A leucine on one helix of the target, a pyridoxamine 5'-phosphate oxidase Alr4036 family FMN-binding domain-containing protein from Cyclobacterium, offers a hydrophobic patch among largely polar neighbours. A 66-residue minibinder is modelled across it.

Target sequence: MLFTASSSQKEVWSIIKNHLHLGASDPKHPFHFVNLCTLDGDQPDSRYVVLREVNAALQLFIYTDSRSEKIAQINKNPNVSLLFYHAEERCQVKINGKANIVSNTEIHKEHWKSIQKDAQKGYQSILAPKTTVSRPEEGWEQKSDFQSKNFSVISILPDQIECLQLDRRGHLRIAFDKVKNNWIPAWLVP

Starting binder: SVTDEFSKSDLIALIMIIMRRPLGSKKDQKKFKKKLSKMSSDELRSLYRRLLKQRWEEAGDYDYYD

Co-folded model of the target and the binder:
Amino acid sequence: MLFTASSSQKEVWSIIKNHLHLGASDPKHPFHFVNLCTLDGDQPDSRYVVLREVNAALQLFIYTDSRSEKIAQINKNPNVSLLFYHAEERCQVKINGKANIVSNTEIHKEHWKSIQKDAQKGYQSILAPKTTVSRPEEGWEQKSDFQSKNFSVISILPDQIECLQLDRRGHLRIAFDKVKNNWIPAWLVP
Amino acid sequence: SVTDEFSKSDLIALIMIIMRRPLGSKKDQKKFKKKLSKMSSDELRSLYRRLLKQRWEEAGDYDYYD
């Protein structure tokens, strides 16, 4: 379990932040792959993304192809949800917040440089993600120039974090709501 | 570097999360945590970075965006 009924709200907060940081920095951590939910008008849309960075201000960073549907959706409606699950510890973490496509050229450049050249190849596909093809391999054609024009950085600023800890002796639910610059904790009915 | 911002207690907590599964038993976890508490912040940062480097090497092929 990540936390128990005897854990203080401050202890839970510290534990969840540490697991989020490791989600970004440890590729084997269960929070490394996360479900990102976006809005396509009134329709929810979702997919797995990779958690790339979590900074001290709890901004979360993900990378994507600029031509992807999630970019257009976020530009129209920045409200997003992230859903994490730690299967071994049986703990779900939900983060609600607003997404922003990073426009600062220096920040974009720093993130592009931080990924390995093999990972950079994923952004060199000639065809956009989800383009219909006759055979699977027809979507693999790539440019060899390693430019970052199809690379986008999404920054997510949380406004709510909710944790559900499953426990045979009684499940636990806690929420953290951002009010101005403070995170206000509350135990909830699971 | 985000690692330079972590306190000694933060570094110990992060290392214990990584090492929980490799160590297995609660007894071995408690023994290892006691060992970490005797280390300097610089030693803990070096250990943390080395553990992460090893985990990236073990993961092999990297993450692909969506």
């Amino acid at each position: 379990m990540l936390f128990t009924a005897s854990s203080s709200q401050k202890e839970v907060w510290s534990i969840i932040k540490n697991h989020l940081h490791l989600g970004a920095s440890d590729p084997k951590h269960p929070f490394h792959f996360v479900n990102l939910c976006t809005l396509d008008g009134d329709q929810p849309d979702s997919r797995y993304v990779v958690l790339r960075e979590v900074n001290a201000a709890l901004q979360l960073f993900i990378y994507t192809d600029s031509r992807s549907e999630k970019i257009a959706q976020i530009n129209k409606n920045p409200n997003v949800s992230l859903l994490f699950y730690h299967a071994e510890e049986r703990c779900q973490v939900k983060i609600n917040g607003k997404a922003n496509i990073v426009s600062n050229t220096e920040i974009h450049k720093e993130h592009w440089k931080s990924i390995q050249k093999d990972a950079q190849k994923g952004y060199q596909s000639i065809l956009a993600p989800k383009t219909t093809v006759s055979r699977p391999e027809e979507g693999w054609e790539q440019k060899s120039d390693f430019q970052s024009k199809n690379f986008s950085v999404i920054s997510i600023l949380p406004d709510q974090i909710e944790c559900l800890q499953l426990d045979r002796r009684g499940h636990l639910r806690i929420a953290f709501d951002k009010v101005k610059n403070n995170w206000i904790p509350a135990w909830l009915v699971p | 570097s985000v690692t330079d911002e972590f306190s000694k207690s933060d570094l110990i907590a992060l290392i214990m999360i990584i090492m929980r599964r490799p160590l297995g038993s609660k007894k071995d976890q408690k023994k290892f945590k006691k060992k970490l508490s005797k280390m300097s912040s610089d030693e803990l940062r070096s250990l943390y970075r080395r553990l992460l480097k090893q985990r990236w090497e073990e993961a092999g092929d990297y993450d692909y965006y969506d």

That leucine, Leu22, meets the binder's first and third helices, while the binder's tail reaches toward target Arg52 and Lys70. All structures here are computed rather than measured, as is each verdict on whether a replacement strengthens, weakens or maintains binding. Each design is built on the best so far, called the working design, and compared with it.

## Design 1: V2I and A13Q

Binder Val2 has no steady contact, and Ala13 grazes target Asn18. The pair comes out ahead in the prediction and is carried forward. Ile2 lies against target His21, Asn55 and Ala56, while Gln13 hydrogen-bonds to target Ser14 and Asn18 and touches Ile15. Either longer side chain may help by extending the interface.

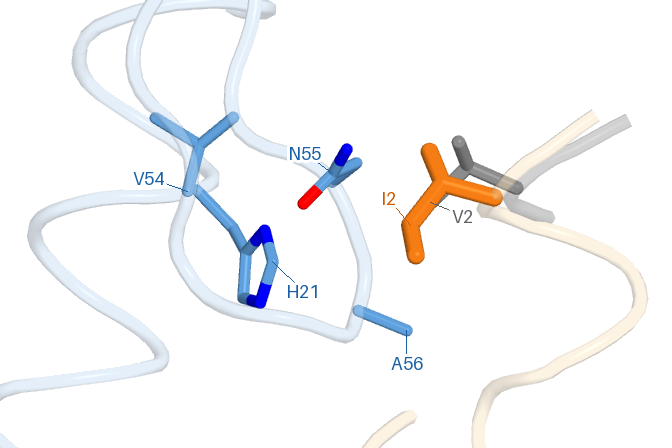
V2I, with the old side chain in gray, the new in orange, and target His21, Val54, Asn55 and Ala56 in blue. Each close-up shows one of several predicted models, with close polar atoms joined by dashes; the discussion ignores those that don't recur across predictions.

## Design 2: L14N and R20K

Binder Leu14 rests on target Asn18 and Leu22, and Arg20 forms salt bridges with target Glu88 and Glu89. The prediction puts this design behind. Asn14 adds a hydrogen bond to Asn18, but Lys20 reaches only Glu89. A polar amide beside Leu22, the missing bridge, or both could be responsible.

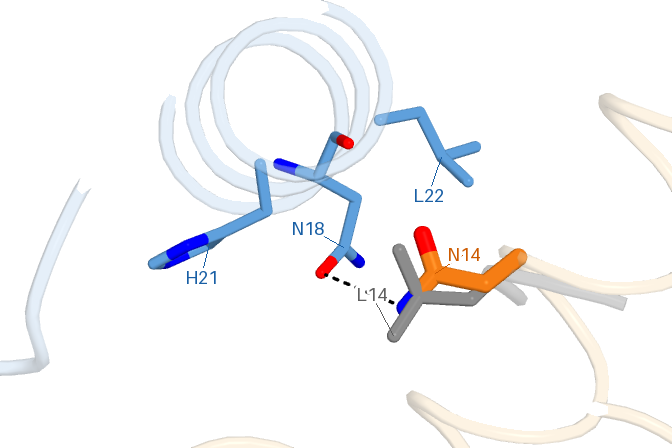
L14N beside target Asn18, His21 and Leu22.

## Design 3: I17A and L52N

Binder Ile17 sits among target Ile15, Asn18, His19 and Leu22, while Leu52 covers target Ser25 and Asp26. The design comes out far behind in the prediction. No reliable pose emerges, so lost hydrophobic packing is only a plausible cause.

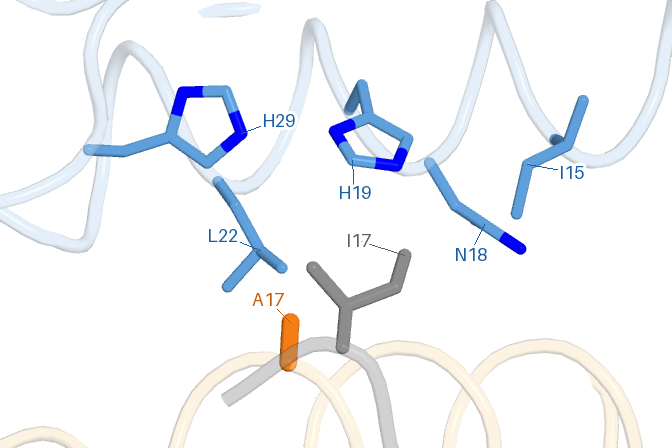
I17A laid onto the earlier pose, with target Ile15, Asn18, His19 and Leu22.

## Design 4: L14N and W56R

Binder Leu14 touches target Asn18 and Leu22; Trp56 hydrogen-bonds to the target's Ser25 backbone and leans on Pro27 and His32. This pair falls far behind in the prediction. Arg56 keeps the bond and Pro27 but not His32. Asn14 retains both neighbours, yet binder Tyr48 loses its hydrogen bond to Ser25, suggesting a wider disturbance.

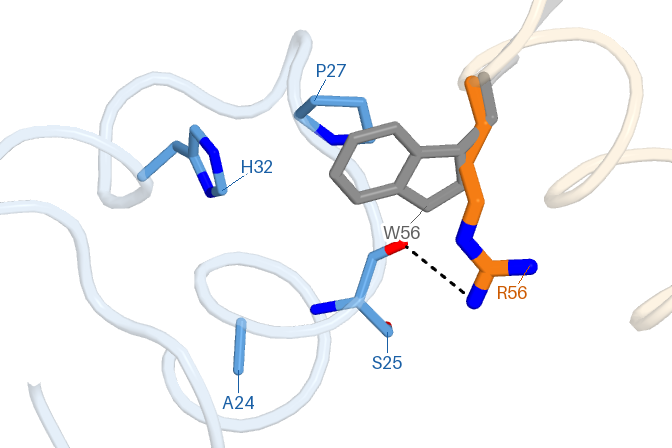
W56R near target Ser25, Pro27 and His32.

## Design 5: L14M and D63L

Binder Leu14 lies on target Asn18 and Leu22, whereas Asp63 now only brushes target Val50. The prediction is about level, and the working design stays. Met14 keeps both contacts, probably because it is similarly hydrophobic and close in size. Leu63 hardly engages.

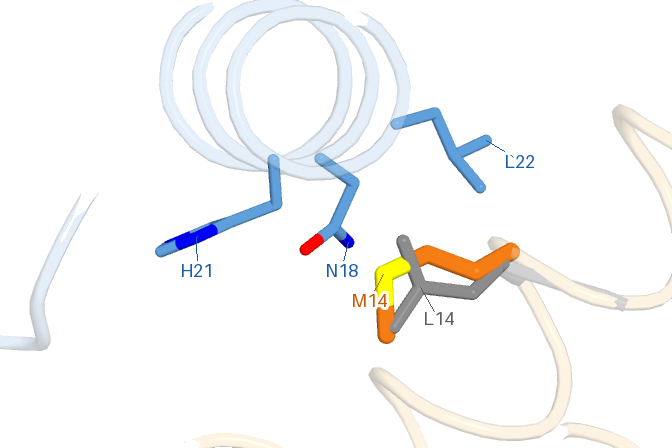
L14M against target Asn18, His21 and Leu22.

## Design 6: L52Q and Y62A

Binder Leu52 contacts target Ser25 and Asp26, and Tyr62 contacts target His32 and Phe33. The design lands far behind in the prediction, without a dependable pose. As in design 3, position 52 turns polar, which points to the leucine without isolating it.

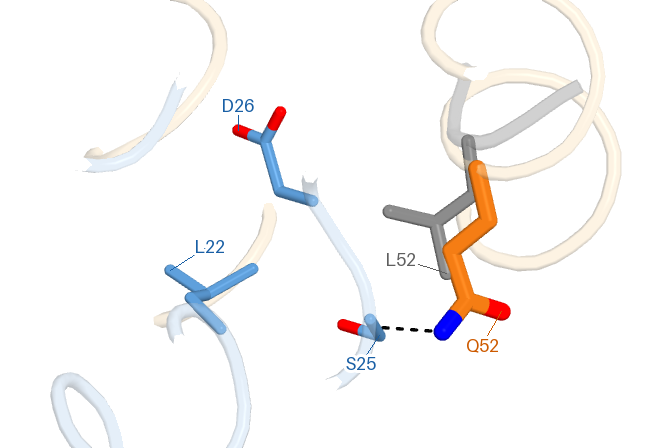
L52Q with target Leu22, Ser25 and Asp26.

## Design 7: R20I and W56D

Binder Arg20 pairs with target Glu88 and Glu89; Trp56 meets target Ser25, Pro27 and His32. These replacements come out behind in the prediction. Ile20 finds no steady partner and Asp56 merely skims Pro27, so losses at either position could explain it.

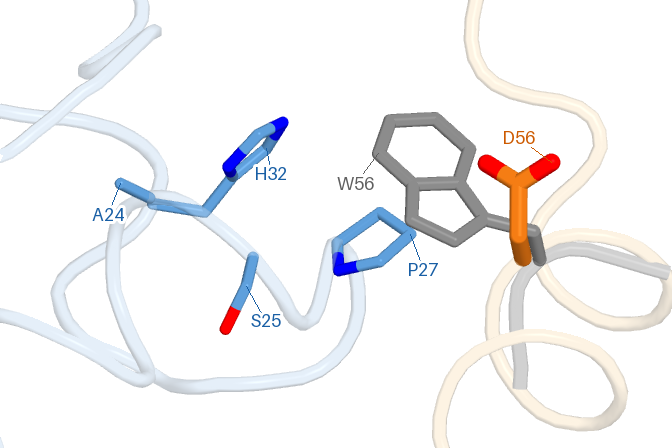
W56D near target Ser25, Pro27 and His32.

## Design 8: W56R and Y65A

Binder Trp56 engages target Ser25, Pro27 and His32, and Tyr65 lies on target Phe33, Tyr48 and Val49. The prediction places this pair ahead, and both replacements join the working design. Arg56 preserves the Pro27 contact and the bond to the Ser25 backbone, presumably because arginine, like tryptophan, is a hydrogen-bond donor. Ala65 settles on target Gly122 and Tyr123. The tail may fit better, but neither replacement can be credited alone.

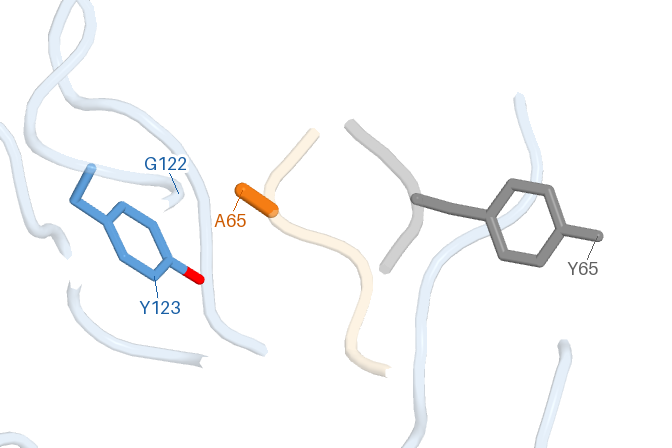
Y65A by target Gly122 and Tyr123, with the old binder laid onto the new pose.

## Design 9: L14N and S46A

Binder Leu14 covers target Asn18 and Leu22; Ser46 has no lasting contact. The result is far behind in the prediction. Ala46 stays unengaged, and although Asn14 hydrogen-bonds to Asn18, binder Tyr48 loses its bond to target Ser25. The new bond apparently cannot repay the loss of leucine's nonpolar surface.

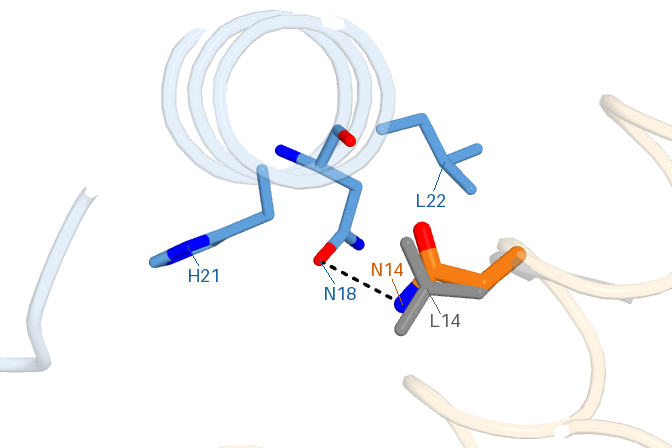
L14N facing target Asn18, His21 and Leu22.

## Design 10: D61Y and Y62A

Binder Asp61 grazes target Gln116 and Asp118, and Tyr62 now lacks a steady partner. The design comes out roughly even in the prediction and is not kept. Tyr61 rests on Asp118, seemingly to little effect, and the ring at 62 appears dispensable in this pose.

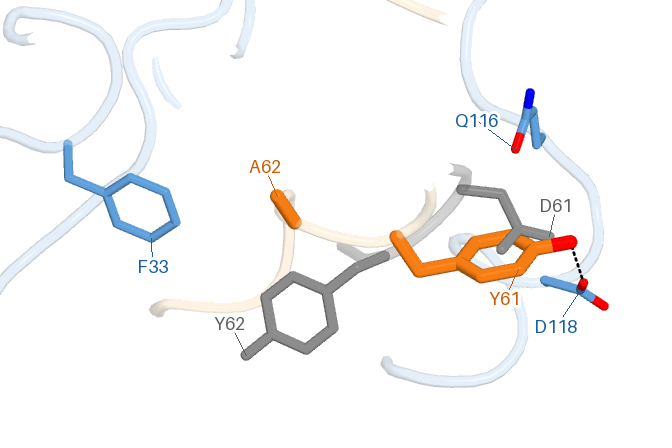
D61Y and Y62A with target Phe33, Gln116 and Asp118.

## Design 11: R55Y and D66A

Binder Arg55 forms a salt bridge with target Asp26 and lies against the like-charged Lys28; Asp66 bridges to target Lys70. In the prediction, this design trails far behind. Tyr55 still touches Asp26 and Ala66 keeps a backbone hydrogen bond to Lys70, but both bridges vanish. That probably outweighs a new one between binder Asp61 and target Arg52.

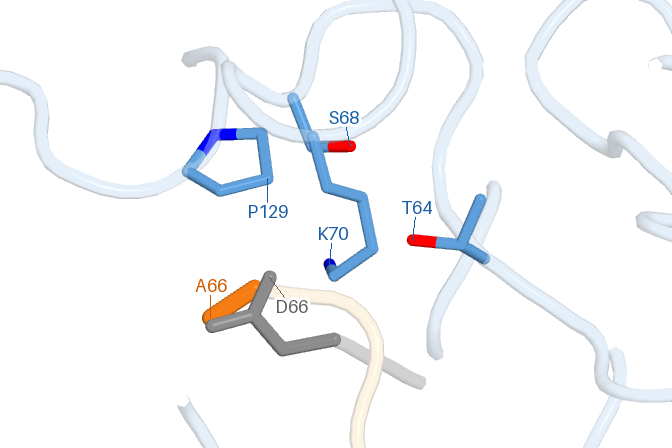
D66A near target Thr64, Ser68 and Lys70.

## Design 12: F6Y and Y64M

Binder Phe6 leans on target His21, while Tyr64 lightly touches target Phe33, Tyr48, Val50, Arg52 and Tyr123. The pair comes out behind in the prediction. Tyr6 adds a hydrogen bond to His21, and Met64 nestles against Phe33, Tyr48 and Val50. These contacts do not explain the setback.

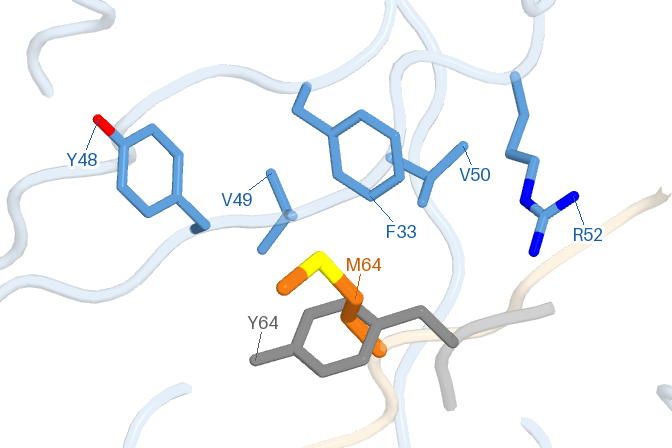
Y64M among target Phe33, Tyr48, Val50 and Arg52.

## Design 13: E58Y and Y64R

Binder Glu58 forms a salt bridge with target Lys28, and Tyr64 sits loosely near target Val50. The prediction leaves this design behind. The pose shifts, and Arg64 bridges to target Asp65 and hydrogen-bonds to Gly122 and Ser125, but nears the target's positive Arg67. Tyr58 gives up the Lys28 bridge, which together with that repulsion may outweigh the gains.

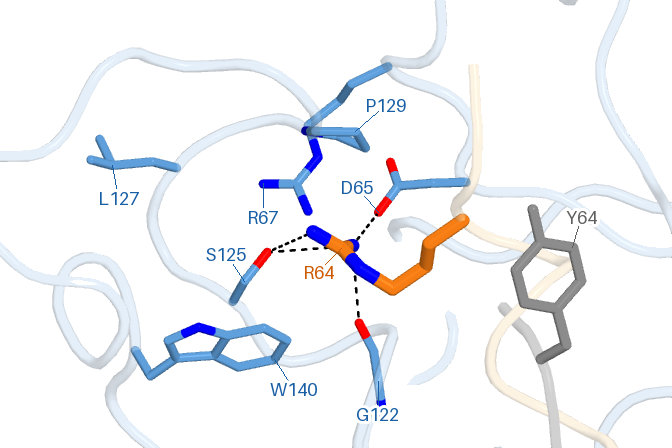
Y64R with target Asp65, Arg67, Gly122 and Ser125, the old binder laid onto the new pose.

## Design 14: L14S and Y64E

Binder Leu14 presses on target Asn18 and Leu22; Tyr64 makes only glancing contacts. The design finishes far behind in the prediction. Ser14 scarcely reaches either partner, Glu64 just brushes target Ala119, and binder Asp10 loses its hydrogen bond to Asn18. Serine is probably too small and polar, though the added charge may contribute.

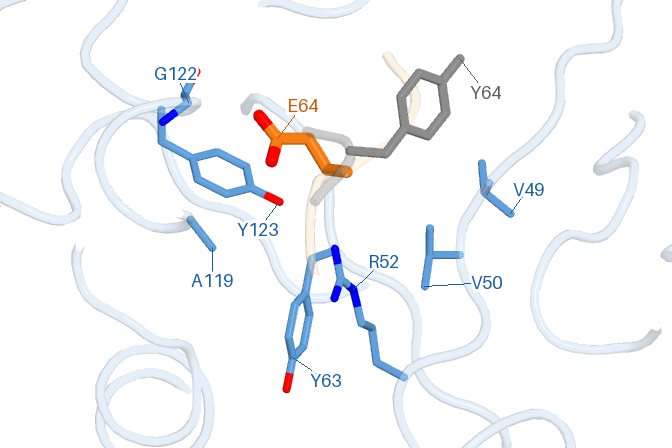
Y64E near target Val50, Arg52, Ala119 and Tyr123.

## Design 15: R55Y and Y64D

Binder Arg55 pairs with target Asp26, and Tyr64 skims the target's strands. This combination comes out far behind in the prediction. Tyr55 touches Asp26 without a salt bridge, binder Leu52 loses contact with that aspartate, and Asp64 makes little contact. Together with design 11, this suggests that Asp26 favors a positive partner.

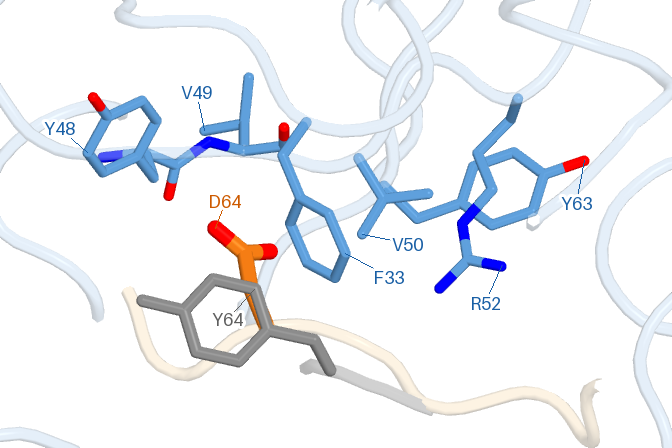
Y64D beside target Tyr48, Val49 and Tyr63.

## Design 16: L14W and E58F

Binder Leu14 contacts target Asn18 and Leu22, and Glu58 pairs with target Lys28. The prediction sets this design far behind. Trp14 adds a hydrogen bond to Asn18 and reaches target His21, but binder Ile2 loses its packing and Phe58 only grazes Lys28. Crowding by the indole and the lost salt bridge are both plausible causes.

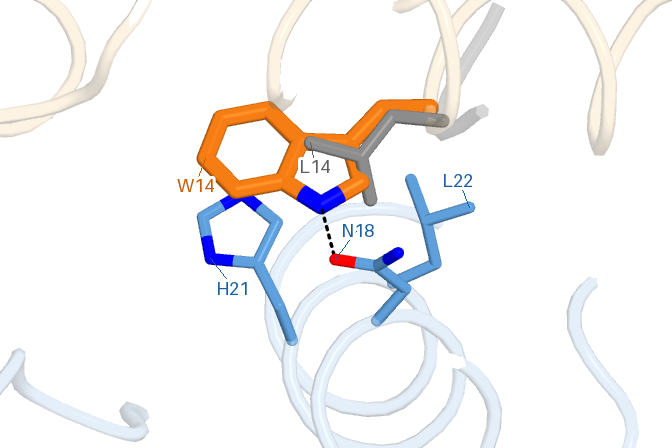
L14W against target Asn18, His21 and Leu22.

## Design 17: Y64K and A65G

Binder Tyr64 brushes the target around Val50, and Ala65 rests on target Gly122 and Tyr123. The pair comes out about level in the prediction and is not adopted. Both new residues make only faint contacts near target Arg52, suggesting that close packing here is optional.

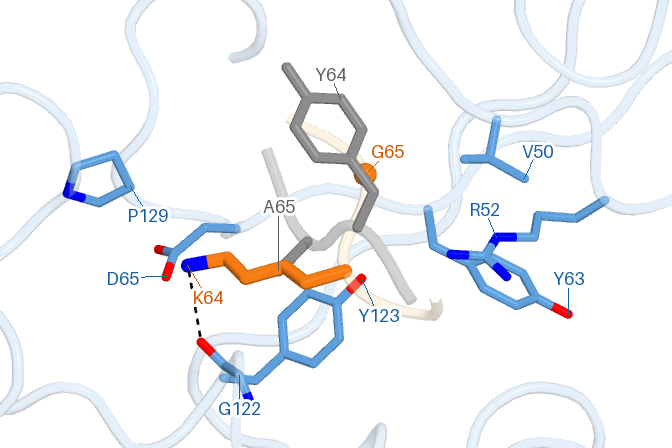
Y64K and A65G with target Val50, Arg52, Gly122 and Tyr123.

## What the target favors

Design 8 is the best overall, carrying V2I, A13Q, W56R and Y65A. It comes out far ahead of the start in the prediction, with a confidently modelled interface.

Final binder: SITDEFSKSDLIQLIMIIMRRPLGSKKDQKKFKKKLSKMSSDELRSLYRRLLKQRREEAGDYDYAD

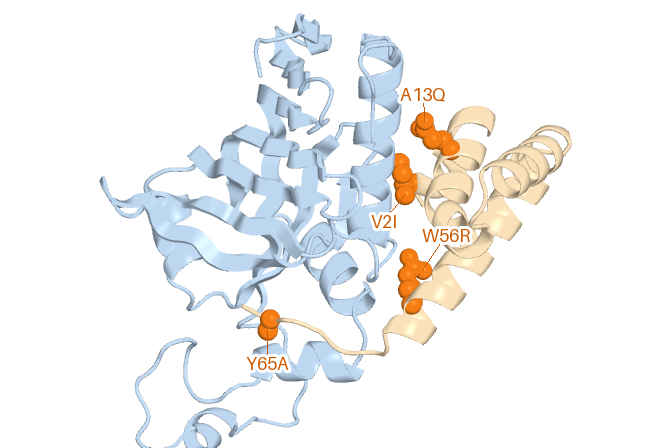
The final complex, with the target pale blue, the binder pale orange, and side chains that differ from the start as orange spheres.

Because replacements come in pairs, preferences at single positions remain inferences. The predictions favor a hydrophobic cover for target Leu22, supplied by binder Leu14, Ile17, Ile18 and Tyr48, with Leu52 alongside. Position 14 suits a medium nonpolar side chain, leucine or methionine. Binder Ile2 and Gln13 together extend the contact along the target helix.

Around this core, the predictions favor complementary charges: binder Arg55 for target Asp26, Glu58 for target Lys28, Arg20 for target Glu89, and Asp66 for target Lys70. Binder position 56 appears to want a hydrogen-bond donor for the target's Ser25 backbone, and a small residue serves at 65.

They disfavor polar residues at binder positions 14 and 52, a bulky ring at 14, truncation at 17, and trading the salt bridges at 55 and 58 for aromatic rings. Designs that add contacts at tail positions 61 or 64 show no gain in predicted binding.